A glycine sits partway along one helix of this target, an ANTAR domain-containing protein from Streptomyces sp. NP160. With no side chain, it leaves a low spot on a surface that mixes valines and leucines with polar residues. The binder is a 116-residue nanobody, numbered straight along its chain rather than by an antibody scheme. Every structure and every verdict on binding here is computed, and none is measured.

The target: MADLAAEQHRWPVLSAHAKTQDVSSAMCLPLTVAGEHFGSLNLFDAAQGAFDHTSQHAGLLLSMHAAIAAAHLHAVRQLHSALEHRDVIGQAKGILVERHKLHPDQAFGVLSTVSQNSNCKLHEVARELTTTGALLSRR

The starting nanobody: EVQLVESGGGLVQAGGSLRLSCAASGSIISFVLIGWYRQAPGKQRVVVASIDRNGRAYYSNSVKGRFTISRDNAKNTVYLQMNSLKPEDTAVYYCWLLDFTLPEYWGQGTQVTVSS

Backbone model:
Amino acid sequence: MADLAAEQHRWPVLSAHAKTQDVSSAMCLPLTVAGEHFGSLNLFDAAQGAFDHTSQHAGLLLSMHAAIAAAHLHAVRQLHSALEHRDVIGQAKGILVERHKLHPDQAFGVLSTVSQNSNCKLHEVARELTTTGALLSRR
Amino acid sequence: EVQLVESGGGLVQAGGSLRLSCAASGSIISFVLIGWYRQAPGKQRVVVASIDRNGRAYYSNSVKGRFTISRDNAKNTVYLQMNSLKPEDTAVYYCWLLDFTLPEYWGQGTQVTVSS
């Protein structure tokens, strides 16, 4: 994939973008770990044919390391999102416990029932309560 | 608006039984929970039992195994069957309903007195 213009039928969006940025060659390496695709590593050069076989082998090895890093970053982002959801649900439970003198299990049951009846995710119901002070009504 | 009317309270010997009833009337029924709280003299009002729209029941640890909450959807009535009553169960029992939009509704309360 040494000449970007010659490869335009395979990479139409990339090739069009490369032309507007004075790029004459590219190496596009998929970032795949255990069969999951996490993106691509794109290398650009203004010189045609800048990526030979040695560069392609080194690029493939680099892409394997980059794919592991991207997968790790994705997992960290998912973990942070799950922690935020758990935190807001805990805050909402505390509000319900204080307002209604419920046991925490009852408070969770209230949020779950509202979530089911409104067809909204549990953390969305919790966020509405924590931000507005109200439970979501039925839609 | 929802109105709650309790009945069934009274004086009973320790080890005895009572059945409380709560009739709900008005613009029912998008409730989340309906159930019973009690307030002993000098103490805070605490949850005793509740039941949700799906029939799932909750009991406080102090009454679990002795009290049973049930609901009659046809009559919009909630019952609390109280067995093996103890003097510490002496309290004013309140029917309580939590609506989806957070208005909670309370009955006027019914006295339960358990003598030793």
């Amino acid at each position: 994939m040494a000449d970007l213009a010659a490869e335009q039928h395979r990479w139409p969006v990339l090739s069009a973008h490369a032309k507007t940025q004075d790029v004459s060659s590219a190496m596009c390496l998929p970032l795949t770990v255990a069969g999951e695709h996490f993106g691509s590593l794109n290398l650009f050069d203004a010189a045609q044919g800048a990526f030979d076989h040695t560069s392609q082998h080194a690029g493939l090895l680099l892409s394997m390391h980059a794919a592991i890093a991207a997968a790790h970053l994705h997992a960290v982002r998912q973990l942070h999102s799950a922690l935020e959801h758990r935190d807001v649900i805990g805050q909402a439970k505390g509000i319900l416990v204080e307002r209604h003198k419920l046991h925490p299990d009852q408070a969770f049951g209230v949020l779950s029932t509202v979530s089911q009846n409104s067809n909204c995710k549990l953390h969305e119901v919790a966020r509405e309560l924590t931000t507005t002070g109200a439970l979501l009504s039925r839609r | 608006e929802v109105q709650l009317v309790e009945s069934g309270g009274g004086l009973v010997q320790a080890g005895g039984s009572l059945r409380l009833s709560c009739a709900a009337s008005g613009s029912i029924i998008s409730f989340v929970l309906i159930g019973w709280y009690r307030q002993a003299p000098g103490k805070q009002r605490v949850v005793v039992a509740s039941i949700d729209r799906n029939g799932r029941a909750y009991y406080s640890n102090s009454v679990k195994g002795r009290f049973t909450i049930s609901r009659d959807n046809a009559k919009n009535t909630v019952y609390l069957q109280m067995n093996s009553l103890k003097p510490e169960d002496t309290a004013v029992y309140y029917c309580w309903l939590l609506d989806f939009t957070l208005p909670e509704y309370w009955g006027q309360g019914t006295q339960v007195t358990v003598s030793s």

The starting nanobody has no reliable modelled position on the target. It is the first parent sequence, the design each candidate is built from and compared with until a better one replaces it.

With binder Ser50 to Asp in CDR2, predicted binding weakens. A small neutral side chain becomes a charged one, but neither version docks convincingly, so no contact explains the drop.

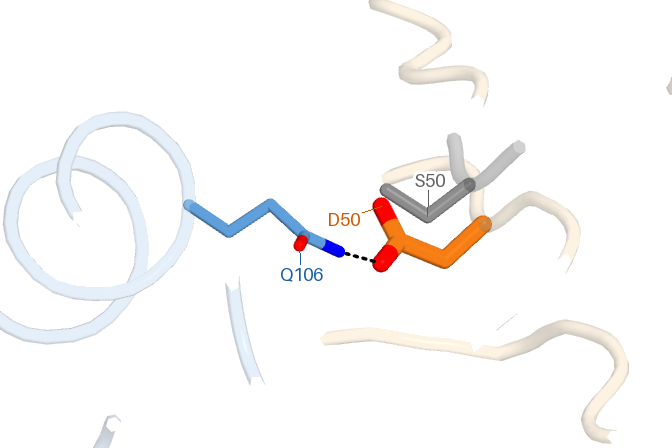
Ser50 to Asp near target Gln106, with the old side chain gray, the new one orange and target residues blue. Each close-up shows one of several predicted models, with close polar atoms joined by dashes; the discussion ignores those that don't recur across predictions.

Once Ser50 to Asp is paired with Tyr58 to Ser, also in CDR2, the modelled interaction is undermined. The second mutation strips away an aromatic ring, and the placement stays uncertain.

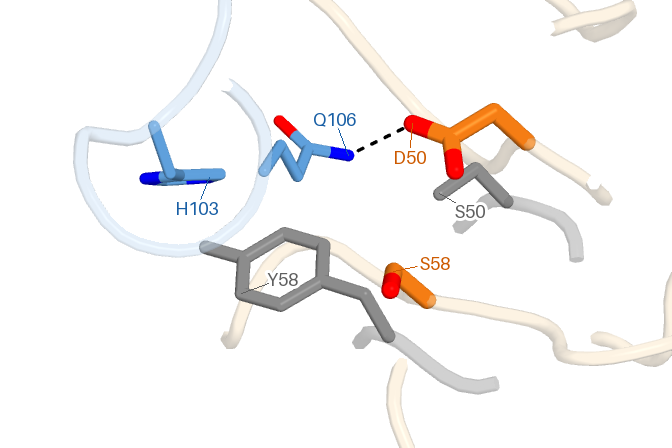
Ser50 to Asp and Tyr58 to Ser, with target His103 and Gln106.

The variant combining Leu33 to Trp in CDR1 with Leu102 to Ile in CDR3 has lower predicted affinity. One mutation adds considerable bulk and the other moves a branch toward the backbone. Neither has a dependable contact to judge it by.

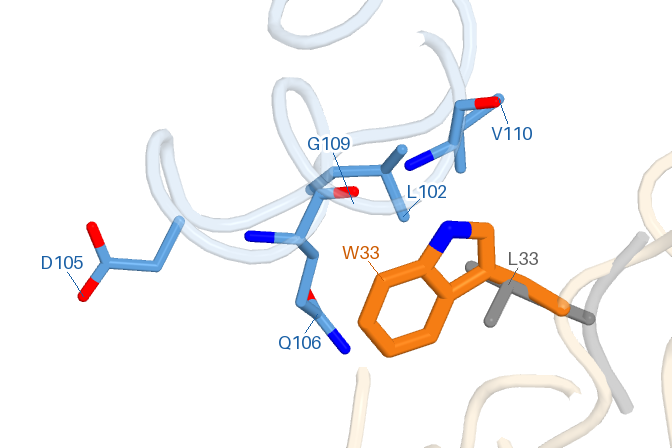
Leu33 to Trp among target Leu102, Gln106, Gly109 and Val110.

Here binder Asn54 to Asp and Leu102 to Pro together lower predicted binding. They add a negative charge to CDR2 and constrain the CDR3 backbone, and the nanobody still finds no definite position.

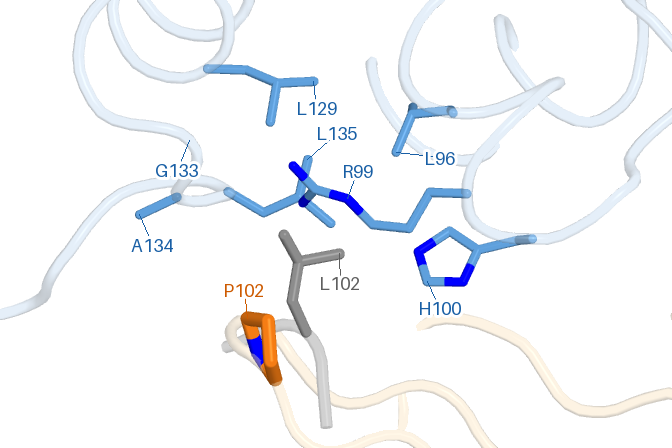
Binder Leu102 to Pro near target Arg99, His100 and Leu135.

With Val32 to Pro and Tyr58 to Val, binding is expected to weaken. Proline restricts CDR1 and valine shortens the reach of CDR2, though the uncertain pose leaves the cause open.

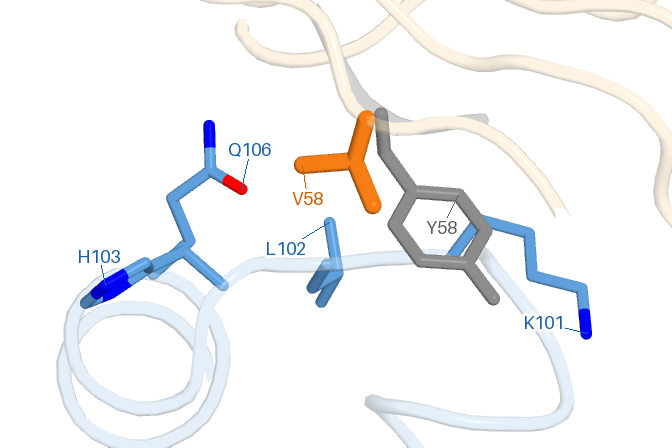
Tyr58 to Val near target His103 and Gln106, with the old binder laid onto the new pose.

Once Leu33 to Arg is made, the computed interaction suffers. A hydrophobic CDR1 side chain becomes long and positively charged, with no trustworthy contacts before or after.

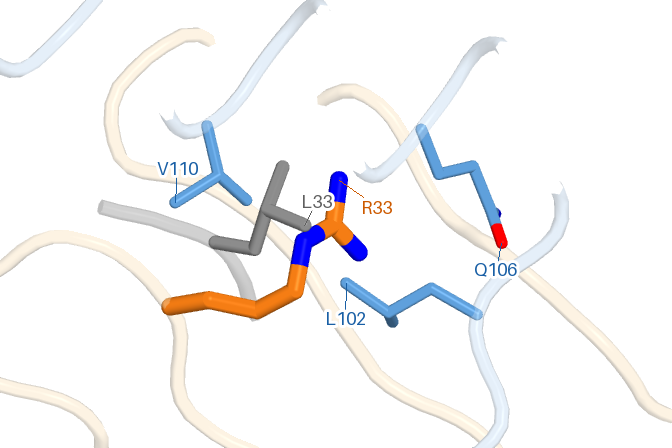
Leu33 to Arg beside target Leu102, Gln106 and Val110.

The Thr101 to Ser variant roughly maintains its predicted affinity. This CDR3 mutation keeps the hydroxyl and drops a methyl group. The docking remains unresolved, and the parent sequence stays.

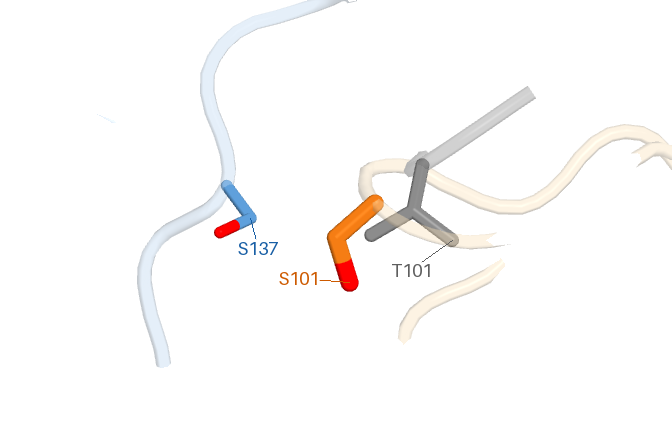
Thr101 to Ser near target Ser137.

Here Val32 to Ala lowers predicted binding. Alanine offers less hydrophobic surface, but without a settled pose the loss cannot be traced to a contact.

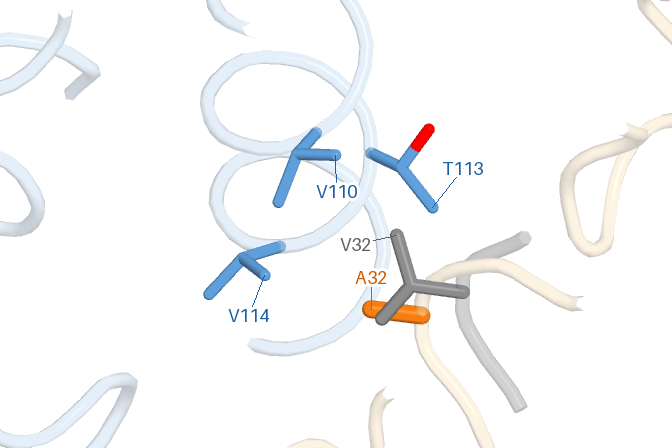
Val32 to Ala with target Val110, Thr113 and Val114.

With Asp52 to Thr in CDR2, predicted binding improves. The nanobody now takes up a credible position, with Thr52 resting against the target's helical glycine, Gly109. That low spot offers nothing to balance a buried charge, so a compact, neutral threonine plausibly suits it better than aspartate. This candidate becomes the parent sequence.

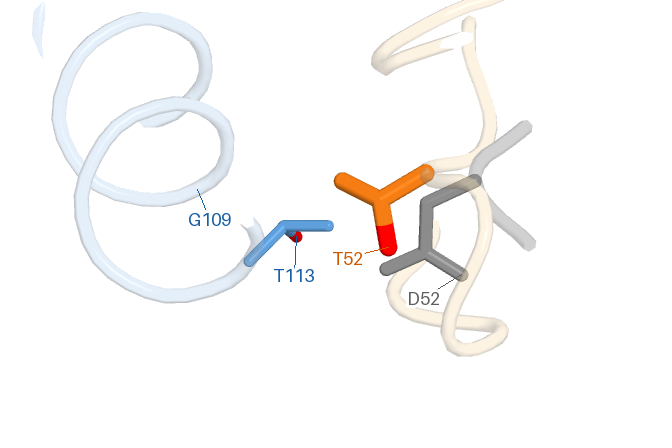
Asp52 to Thr facing target Gly109 and Thr113.

Once Tyr58 to His is made, the modelled interaction is badly undermined. In the parent sequence, the tyrosine lies against target His103, Asp105 and Gln106. Histidine's smaller, more polar ring probably cannot cover that patch as well, and the pose becomes unreliable.

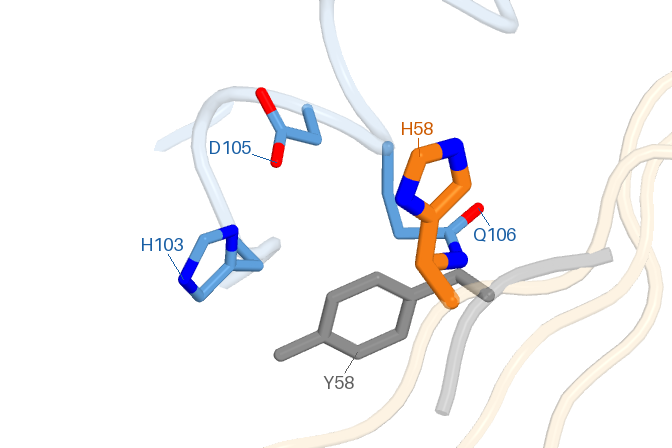
Tyr58 to His with target His103, Asp105 and Gln106.

The variant carrying Leu33 to Phe and Phe100 to Tyr shows a large fall in predicted affinity. Binder Leu33 had been nestled against target Leu102 and Val110, and Phe100 in CDR3 against target Arg138. Afterward there is no clear binding mode. A rigid ring may crowd position 33, or the added hydroxyl may fit poorly at 100, but the two effects cannot be separated.

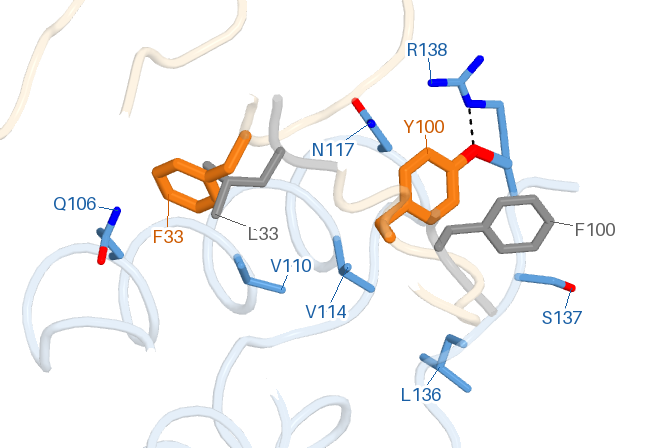
Leu33 to Phe and Phe100 to Tyr, with target residues including Gln106, Val110, Val114 and Arg138.

Here Asn54 to Thr and Tyr58 to Ile lower predicted binding. The asparagine had made a hydrogen bond to target Gln116, while the tyrosine covered the patch around target His103. Both replacements are shorter and branched, and the model can no longer place the nanobody with confidence. Either could be responsible.

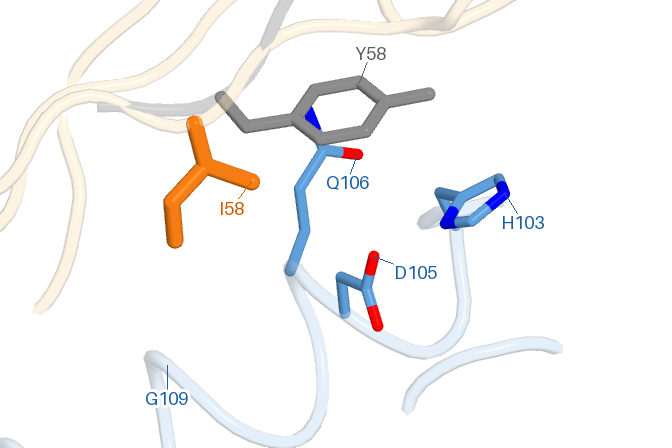
Tyr58 to Ile near target His103, Asp105, Gln106 and Gly109.

With Thr52 to Ser, computed binding weakens, and the well-defined pose goes too. Serine keeps the hydroxyl but lacks the methyl group, which suggests that removing the aspartate's charge is only part of threonine's advantage. The space over target Gly109 also seems to need filling.

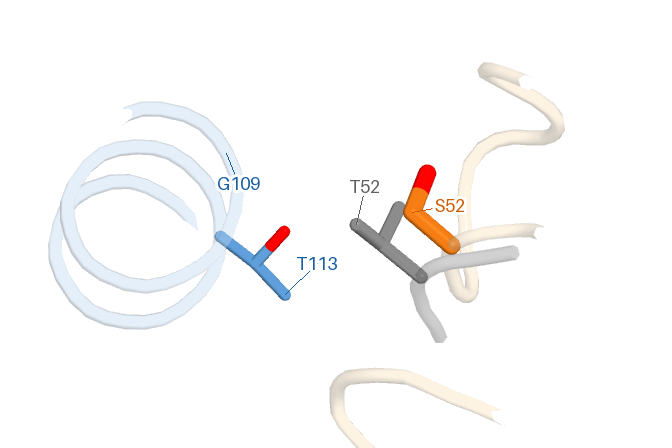
Thr52 to Ser facing target Gly109 and Thr113.

Once Leu33 to Met is made, the predicted interaction is strengthened. Leucine touched target Leu102 and Val110, whereas methionine keeps Val110 and reaches Gln106. Binder Leu98 also comes into contact with target Val110. A slim, flexible, nonpolar chain may fit here more easily than branched leucine, charged arginine or the aromatic rings, though the rings appeared only alongside other mutations. Met33 joins Thr52 in the parent sequence.

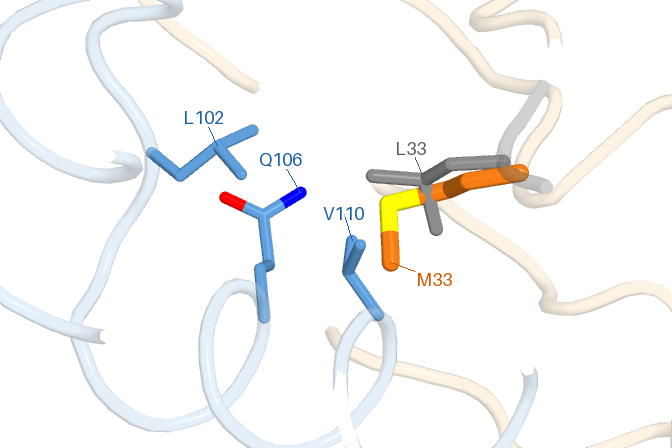
Leu33 to Met beside target Leu102, Gln106 and Val110.

The variant with Leu102 to Gln and Pro103 to Arg, both in CDR3, gains greatly in predicted affinity. Binder Leu102 had simply leaned on target Leu135. Glutamine keeps that contact, packs against target His100, and forms hydrogen bonds to target Arg99, His100 and the backbone of Gly133. Its amide can both donate and accept hydrogen bonds, which suits this polar cluster.

Binder position 103 makes no lasting target contact as either proline or arginine, and Leu98 slips off target Val110. The new bonds make glutamine the likelier contributor, but removing the proline could also help the loop settle, and neither mutation is tried alone. Both are carried forward.

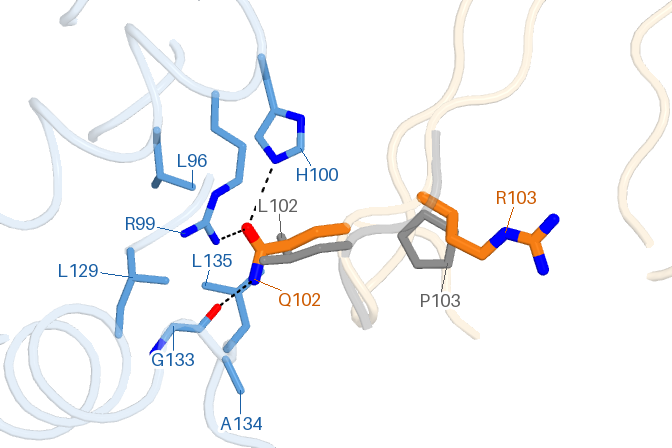
Binder Leu102 to Gln and Pro103 to Arg, with target residues including Arg99, His100, Gly133 and Leu135.

Here Phe100 to Leu keeps predicted binding about steady. In the current parent sequence, the phenylalanine sits against target Val114 and Asn117. Leucine holds on to Val114 and trades Asn117 for Leu136, so hydrophobic contact appears to matter more than the ring itself. The parent sequence keeps Phe100.

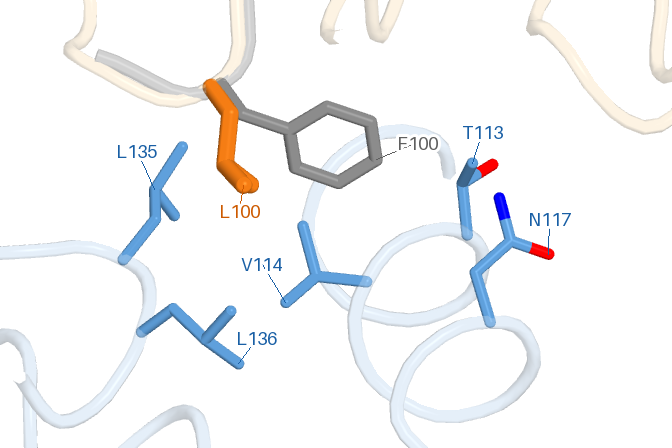
Phe100 to Leu near target Val114, Asn117 and Leu136.

With Arg53 to Lys and Tyr58 to Ser, predicted binding weakens. Arginine only grazed target Thr113 and Asn117, and lysine makes a hydrogen bond to Asn117. Serine, however, keeps only target Gln106 from the tyrosine's patch, giving up His103 and Asp105.

The changes spread across the interface. Binder Val32 meets target Val114, Val47 meets target His103, and Tyr37 bonds to the backbone of target His100, while Gln102 loses both its bond and its packing with that histidine. These losses seem to outweigh the new contacts, though neither mutation can be blamed alone.

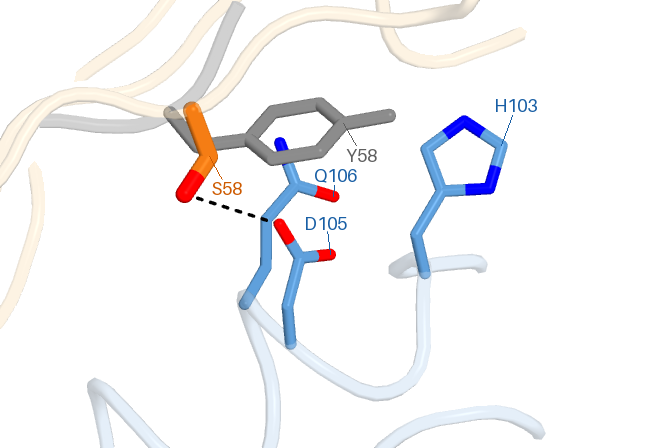
Tyr58 to Ser with target His103, Asp105 and Gln106.

The best design overall therefore carries Leu33 to Met, Asp52 to Thr, Leu102 to Gln and Pro103 to Arg. It is predicted to bind far better than the start, with moderate confidence in the modelled interface.

Its sequence: EVQLVESGGGLVQAGGSLRLSCAASGSIISFVMIGWYRQAPGKQRVVVASITRNGRAYYSNSVKGRFTISRDNAKNTVYLQMNSLKPEDTAVYYCWLLDFTQREYWGQGTQVTVSS

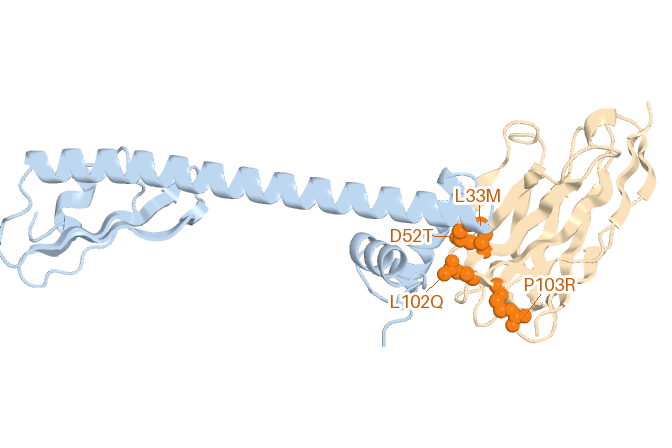
The final complex, with the target pale blue, the binder pale orange and the side chains that differ from the start as orange spheres.

What the predictions favor against this target is close packing along the Gly109 helix, with hydrogen bonds around it. Binder position 52 does best with threonine, which covers target Gly109 and, in the final model, bonds to Thr113. Position 33 favors flexible, nonpolar methionine against target Gln106 and Val110, next to Val32 on target Val110 and Thr113. Position 58 favors tyrosine's broad ring across target His103, Asp105 and Gln106. Binder Ser50 and Asn54 supply neutral hydrogen-bonding partners for target Gln106 and Gln116.

In CDR3, the models favor a hydrophobic residue at position 100, either phenylalanine or leucine, against target Val114. They also favor glutamine at 102, introduced together with Arg103, reaching target Arg99, His100 and Gly133. Binder Leu98 and Glu104 help surround that histidine, and Trp96 rests on target Leu102.

The predictions argue against aspartate at binder positions 50 and 52, arginine at 33, and trimming Val32 or Thr52. Aromatic rings at 33 look doubtful, and every candidate that replaces Tyr58 is predicted to bind less well than its parent sequence.